Client: How does a nanobody grip a mostly helical site that mixes charged side chains with hydrophobic ones? The target is a DUF86 domain-containing protein from Planctomycetota.

Target: MPREGSPDRDRIRVQHMLDAARDVMGFVSERTRADLDSDAMLVRAVSHAILEIGEAAARTTDAGRARASHLPWGQIVGMRNVLVHVYWAVDRDRLWRTATEDVPVLVSLLEDATRDWPLEESGPSE

Starting nanobody, numbered sequentially along the chain: QVQLQESGGGLVQAGGSLRLSCAASGSVISSATMTWYRQAPGKQREWVATMYRSGSTDYASSVEGRFTLSRDNAKNTVYLQMNSLKPEDTAVYYCNLQRLFQEYWGQGTQVTVSS

A model of the two together, with the target as the first chain:
């Protein structure tokens, strides 16, 4: 028998993606691009939240991806690539535009995907 | 597949002007973030300017007031107007398109500013 997670486990992973994406928006709220050059804690917080989104997406099974088939799963899994060389100015420009331009779009897509996909009570461990 | 083609580079005297173009295919530029970078010999690649999806722009301090971004959505092309050029503007200029966590790069166009 194929080993697939249940949709209920995948729904929790999608919720983690949404929560982390919302965290990114909060971290950059009322910030500027220049803040990434002067605030190493901000760089780490945004980078870590982006990693969490990508890792949760990577662990979502084919069944869960089919349930939320309008999400761009390959692109979401690949967003971790934004983290390469985040401590150089070029990479910080990439981090900034990802956080301010792409993540808000992802939040909207995740909100749409979860609207008709309710959370269920927790089962045993994954 | 997304492709970017830069053009408009060349040799120009200091104080002169050039307009770079970046024509995109396979992606709509108004739904993407368009960025110019440059790289001079022996130096790290340097951010020059970004146009966000809204059409708002940010510039590196070294070029602000001299360079202007614009776009023509009908031609799916972003432009970098470079005025009051200086020898230190000499570099290969690269166009970058980013949409939903994916980046695409052009092959670059050479700008050489002679004194």
């Amino acid at each position: 028998m194929p080993r697939e997670g249940s949709p209920d486990r995948d729904r929790i992973r999608v919720q983690h993606m949404l929560d982390a994406a919302r965290d990114v928006m909060g971290f950059v709220s009322e910030r500027t691009r220049a803040d990434l050059d002067s605030d190493a804690m901000l760089v780490r917080a945004v980078s870590h939240a982006i990693l969490e989104i990508g890792e949760a997406a990577a662990r979502t099974t084919d069944a869960g991806r089919a349930r939320a088939s309008h999400l761009p799963w390959g692109q979401i899994v690949g967003m971790r690539n934004v983290l390469v060389h985040v401590y150089w100015a070029v990479d910080r420009d990439r981090l900034w535009r990802t956080a301010t331009e792409d993540v808000p779009v992802l939040v909207s897509l995740l909100e749409d995907a979860t609207r008709d996909w309710p959370l269920e009570e927790s089962g045993p461990s994954e | 597949q997304v492709q970017l083609q830069e053009s408009g580079g060349g040799l120009v005297q200091a104080g002169g002007s050039l307009r770079l173009s970046c024509a995109a295919s396979g992606s709509v530029i108004s739904s993407a973030t368009m960025t110019w970078y440059r790289q001079a010999p022996g130096k790290q690649r340097e951010w020059v300017a970004t146009m966000y999806r809204s059409g708002s722009t940010d510039y590196a301090s070294s070029v602000e007031g001299r360079f202007t971004l614009s776009r023509d959505n009908a031609k799916n092309t972003v432009y970098l107007q470079m005025n009051s050029l200086k020898p230190e503007d000499t570099a290969v200029y690269y166009c970058n398109l980013q949409r939903l966590f994916q980046e695409y790069w052009g092959q670059g166009t050479q700008v050489t500013v002679s004194s």

Consultant: It has to cover nonpolar surface while finding partners for the charges it takes out of water. All structures and binding outcomes here are computed predictions, not measurements. Each mutant is compared with its parent, the best design so far.

Client: Is changing the binder's Leu100 to Phe, in CDR3, likely to harm binding?

Consultant: Yes, likely very harmful. Leu100 lies against target Pro72 and Val105, and its backbone hydrogen-bonds to target Asp102. The mutant has no reliable binding pose, perhaps because the ring fits poorly there.

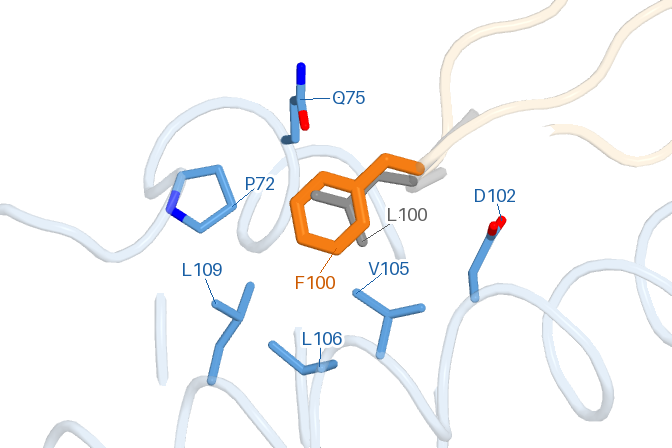
Leu100 to Phe, with the old side chain gray, the new one orange, and target residues including Pro72, Asp102 and Val105 blue. Only one of the repeated predictions is pictured each time, with dashes for its possible hydrogen bonds; the text goes by what most predictions agree on, which may be fewer bonds.

Client: How would you categorise its neighbor's change, Phe101 to Tyr?

Consultant: Strongly affinity-reducing, by prediction. Phe101 nestles among target Gln75, Met79, Thr98, Asp102, Val103 and Leu106. Tyr yields no convincing complex, suggesting that this largely hydrophobic pocket cannot accommodate a hydroxyl.

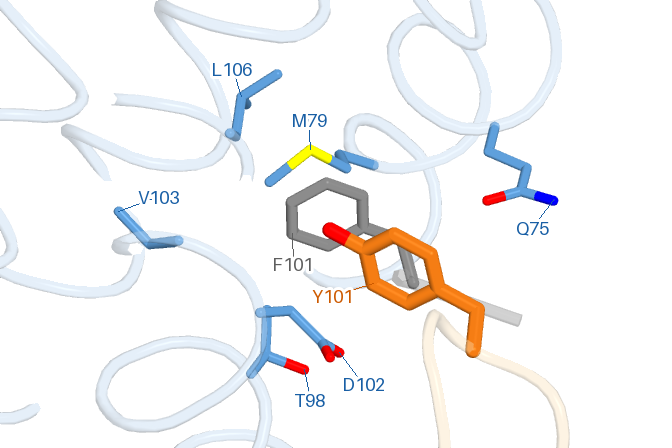
Phe101 to Tyr, among target Met79, Thr98, Val103 and Leu106.

Client: What's the verdict on Arg53 to Tyr, in CDR2?

Consultant: Unfavorable: much weaker predicted binding. Arg53 holds target Glu101 through a salt bridge, packing and hydrogen bonds involving both backbones. Tyr lacks the positive charge, which may be why the binder's placement becomes uncertain.

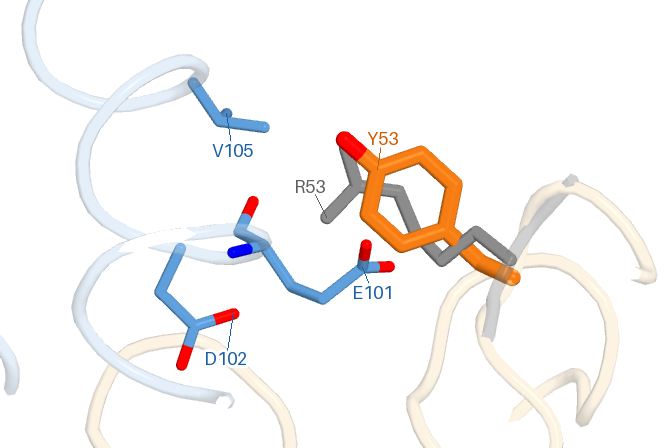
Arg53 to Tyr, overlaid on the parent's pose beside target Glu101, Asp102 and Val105.

Client: Are Val28 to Thr and Thr33 to Ser, together in CDR1, likely to be harmful?

Consultant: No, likely beneficial, and both are carried forward. Position 28 has no stable target contact either way. Ser33 keeps Thr's packing against target Arg97 and adds a hydrogen bond to target Glu101. Binder Tyr37 gains a hydrogen bond to target Asp93, while binder Thr50 and Asp58 now touch target Arg97 and Arg33, respectively. This pair alone cannot show which change deserves credit.

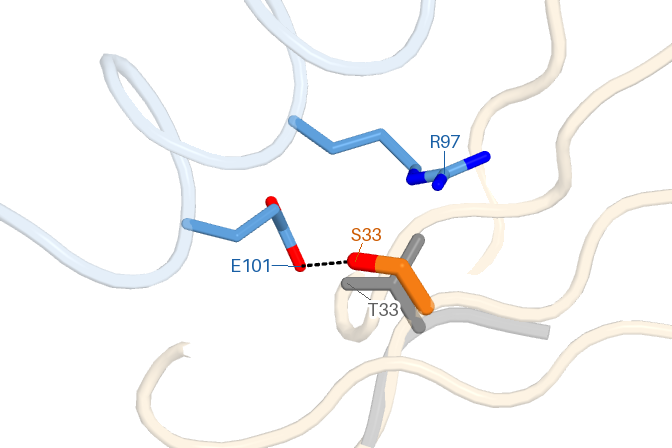
Thr33 to Ser, beside target Arg97 and Glu101.

Client: Categorise Thr35 to Ile, in CDR1, combined with Arg53 to Leu.

Consultant: Predicted to be sharply affinity-reducing. Thr35 hydrogen-bonds to target Arg97, and Arg53 pairs with target Glu101. Hydrocarbon side chains can do neither, and no dependable pose emerges. Either change could be responsible.

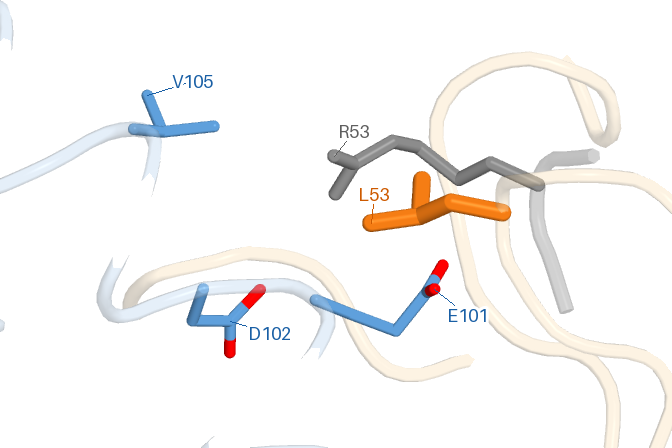
Arg53 to Leu, overlaid on the parent's pose near target Glu101, Asp102 and Val105.

Client: What's the verdict on Gln98 to Pro, in CDR3?

Consultant: Unfavorable: far weaker binding is expected. Gln98 hydrogen-bonds to target Arg97, Thr98 and Asp102. Proline removes the side-chain amide and constrains the backbone, either of which might explain why the model finds no clear fit.

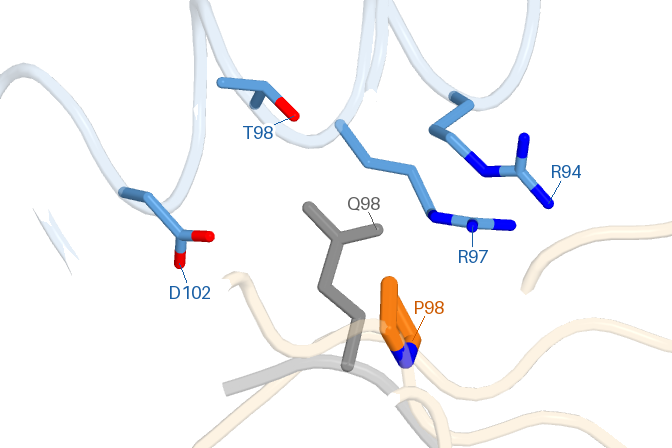
Gln98 to Pro, overlaid on the parent's pose among target Arg94, Arg97, Thr98 and Asp102.

Client: Is Leu100 to Ile likely to hurt?

Consultant: Yes, likely a great deal. In this parent, Leu100 touches target Val105 and keeps its backbone bond to target Asp102. Ile, like Phe, gives no trustworthy pose, so shape seems to matter beyond hydrophobicity.

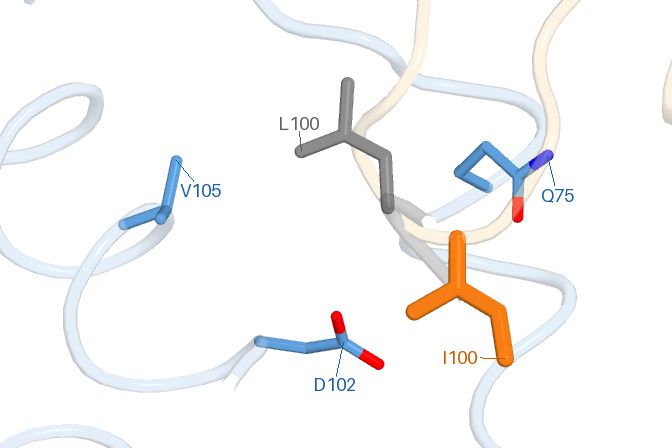
Leu100 to Ile, near target Gln75, Asp102 and Val105.

Client: Where would you class Tyr52 to Asn, in CDR2?

Consultant: As greatly reducing predicted affinity. Tyr52 rests against target Trp96 and Glu101. Asn leaves the complex unresolved, plausibly because a short amide cannot replace the ring's broad surface.

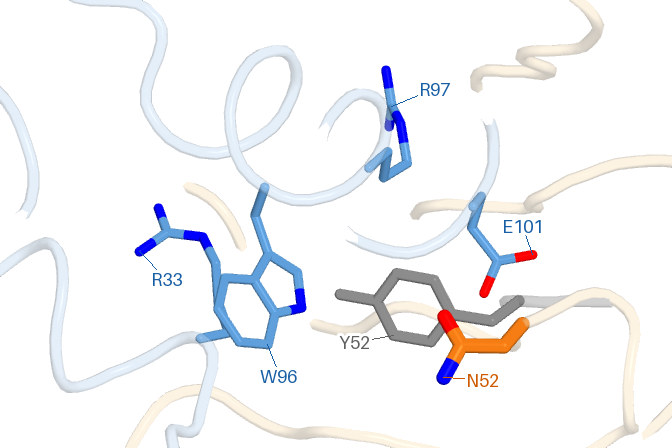
Tyr52 to Asn, near target Trp96, Arg97 and Glu101.

Client: And the verdict on Tyr52 to His with Arg53 to Lys?

Consultant: Unfavorable: much weaker modelled binding. A ring and a positive charge remain, yet the parent's hold on target Trp96 and Glu101 gives way to an uncertain pose. Ring size or arginine's hydrogen-bonding geometry may matter, but the pair doesn't separate them.

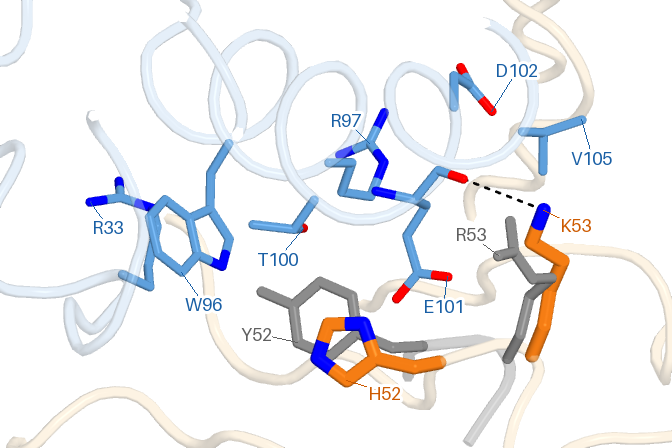
Tyr52 to His and Arg53 to Lys, near target Trp96, Arg97, Glu101 and Asp102.

Client: Is Ile29 to Val, in CDR1, likely to be harmful?

Consultant: No, likely beneficial, and this mutant becomes the parent. Neither residue touches the target consistently, and binder Thr50 loses its contact with target Arg97. The contacts don't explain the gain.

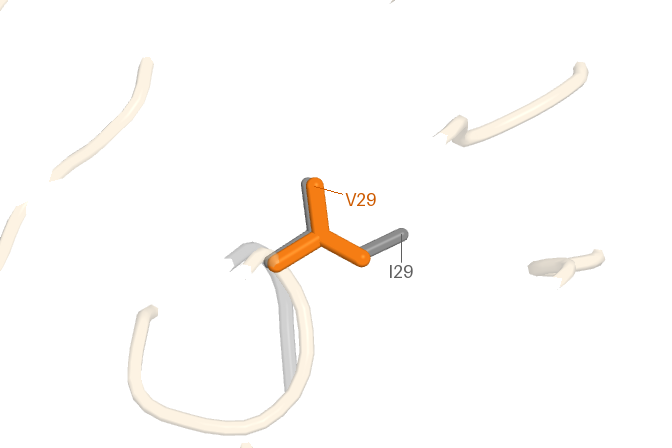
Ile29 to Val, with no target residue close enough to draw.

Client: Categorise Arg53 to Leu on its own.

Consultant: Strongly affinity-reducing in the prediction. Leu cannot form the salt bridge to target Glu101, and no credible pose results even with binder Thr35 intact. Together with the Tyr result, that points to a need for arginine's polar head.

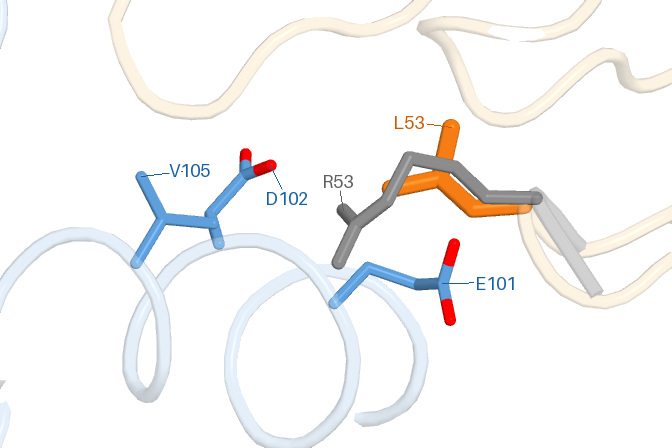
Arg53 to Leu, superimposed on the parent's pose by target Glu101, Asp102 and Val105.

Client: What's the verdict on Tyr52 to Leu plus Arg99 to Gln, in CDR3?

Consultant: Unfavorable: far weaker computed binding. Tyr52 spans target Trp96, Arg97 and Glu101, whereas Leu reaches only Glu101. Position 99 just grazes target Asp102 either way. Binder Thr50 regains its contact, but binder Ser33 and Tyr37 lose their hydrogen bonds to target Glu101 and Asp93. Lost ring packing is a plausible cause, though neither change is isolated.

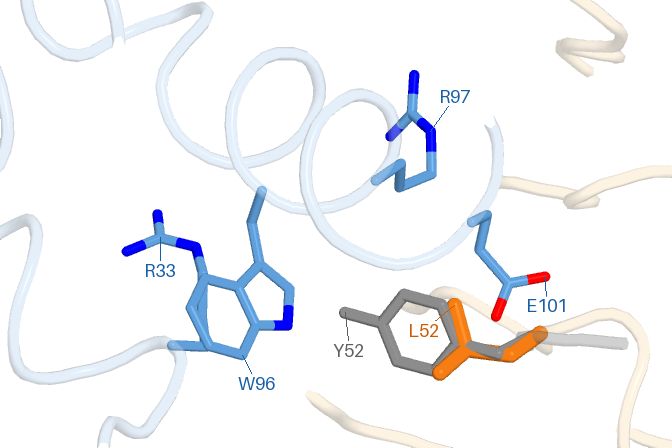
Tyr52 to Leu, near target Trp96, Arg97 and Glu101.

Client: Is Asn96 to Phe, in CDR3, likely to harm binding?

Consultant: Yes, likely severely. A hydrogen bond to target Arg97 becomes simple packing. Binder Thr35 and Thr50 also gain packing there, while binder Ser33 loses its contacts and binder Trp47 leaves target Arg33. Arg97 seems to need polar partners more than added bulk.

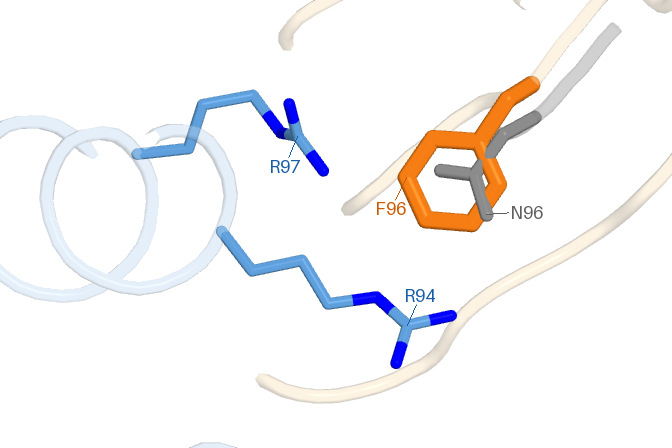
Asn96 to Phe, beside target Arg94 and Arg97.

Client: Which category fits Ser33 to Ile?

Consultant: Affinity-reducing, by a large predicted margin. Ser33 touches target Arg97 and hydrogen-bonds to target Glu101. With Ile the binder cannot be placed reliably, possibly because a larger, nonpolar group crowds these charges.

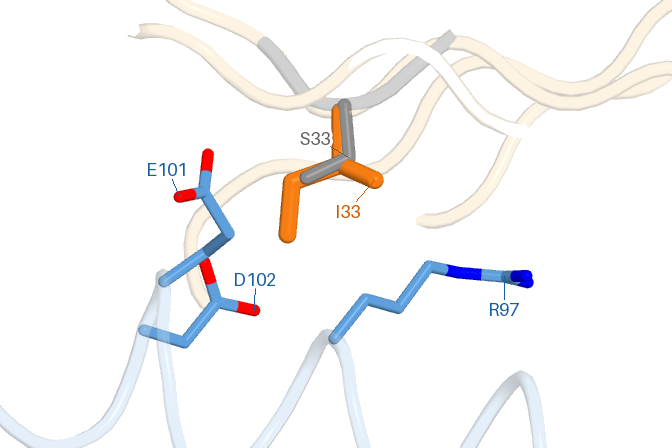
Ser33 to Ile, overlaid on the parent's pose near target Arg97, Glu101 and Asp102.

Client: What's the verdict on returning Ser33 to Thr?

Consultant: Unfavorable: much weaker predicted binding. Thr still touches target Arg97 but lacks the bond to target Glu101. Binder Tyr37 and Trp47 also lose contact with target Asp93 and Arg33, respectively. This isolates a benefit of Ser in the present parent, and since Thr also has a hydroxyl, its extra methyl may be the obstacle.

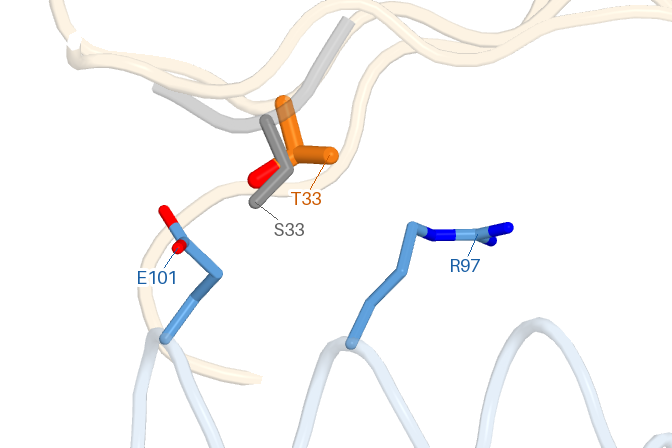
Ser33 to Thr, beside target Arg97 and Glu101.

Client: Is Asn96 to Trp with Gln102 to Met, both in CDR3, likely to be harmful?

Consultant: Yes, likely very harmful. Asn96 hydrogen-bonds to target Arg97 and Gln102 leans on target Gln75, but the mutant has no well-defined pose. Trp may repeat the trouble with Phe at 96, although Met could contribute.

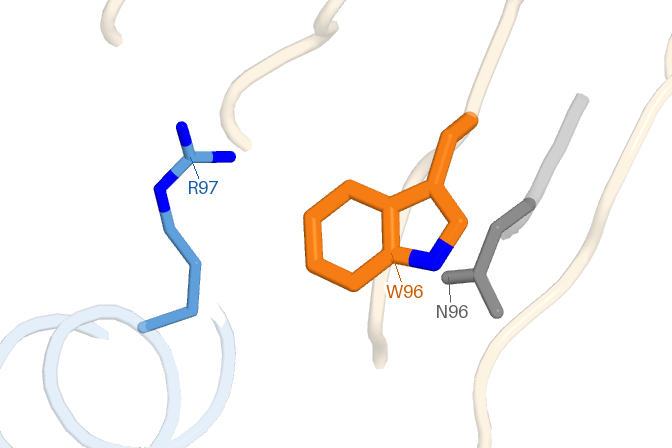
Asn96 to Trp, beside target Arg97.

Client: Categorise Gln102 to Val.

Consultant: Predicted to be affinity-enhancing, so it is kept. Val still packs against target Gln75. Binder Gln98 and the backbone of binder Phe101 gain hydrogen bonds to target Arg94, perhaps because the branched side chain settles the loop. Binder Ser33 loses its bond to target Glu101, so that bond appears dispensable here.

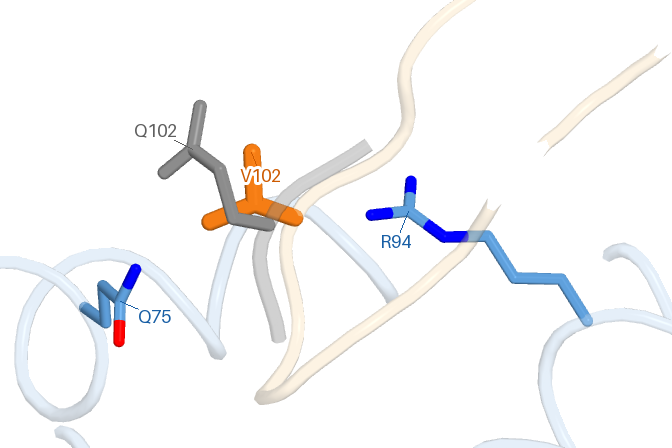
Gln102 to Val, near target Gln75 and Arg94.

Client: Which design is best overall?

Consultant: The one combining Val28 to Thr, Ile29 to Val, Thr33 to Ser and Gln102 to Val. It is predicted to bind far better than the start, with a confidently modelled interface.

Final sequence: QVQLQESGGGLVQAGGSLRLSCAASGSTVSSASMTWYRQAPGKQREWVATMYRSGSTDYASSVEGRFTLSRDNAKNTVYLQMNSLKPEDTAVYYCNLQRLFVEYWGQGTQVTVSS

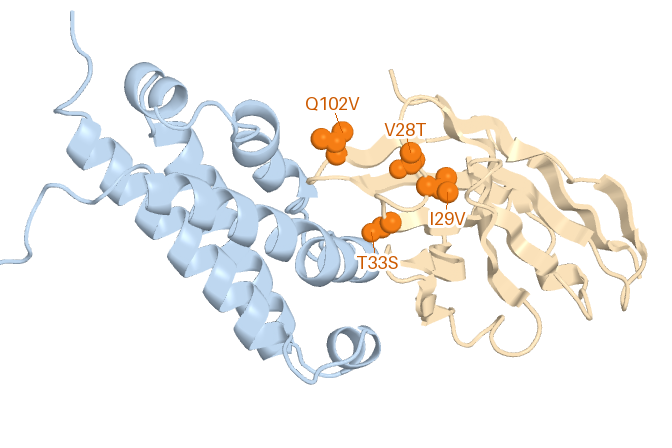
The whole final complex, with the target pale blue, the binder pale orange and side chains that differ from the start as orange spheres.

Client: What does this target want from a binder?

Consultant: The predictions favor closely fitted hydrophobic residues in CDR3: Leu100 against target Pro72 and Val105, and Phe101 against target Met79, Val103 and Leu106, with both backbones bonding to target Asp102. Compact Val suits binder position 102.

They also favor polar partners for the charges. Target Arg97 takes hydrogen bonds from binder Thr35, Tyr37, Asn96 and Gln98, and target Glu101 pairs with binder Arg53. Binder Glu103 forms salt bridges with target Arg94 and Arg97, as binder Arg45 does with target Asp91, though no mutant probes these. Nearby, the binder does best with Tyr's broad ring at 52, against target Trp96, and a small Ser at 33.

The predictions argue against extra bulk at binder positions 33 and 96, proline at 98, a hydroxyl on Phe101, smaller residues at 52 and uncharged ones at 53. Even a close substitute, such as Ile for Leu100, can be costly.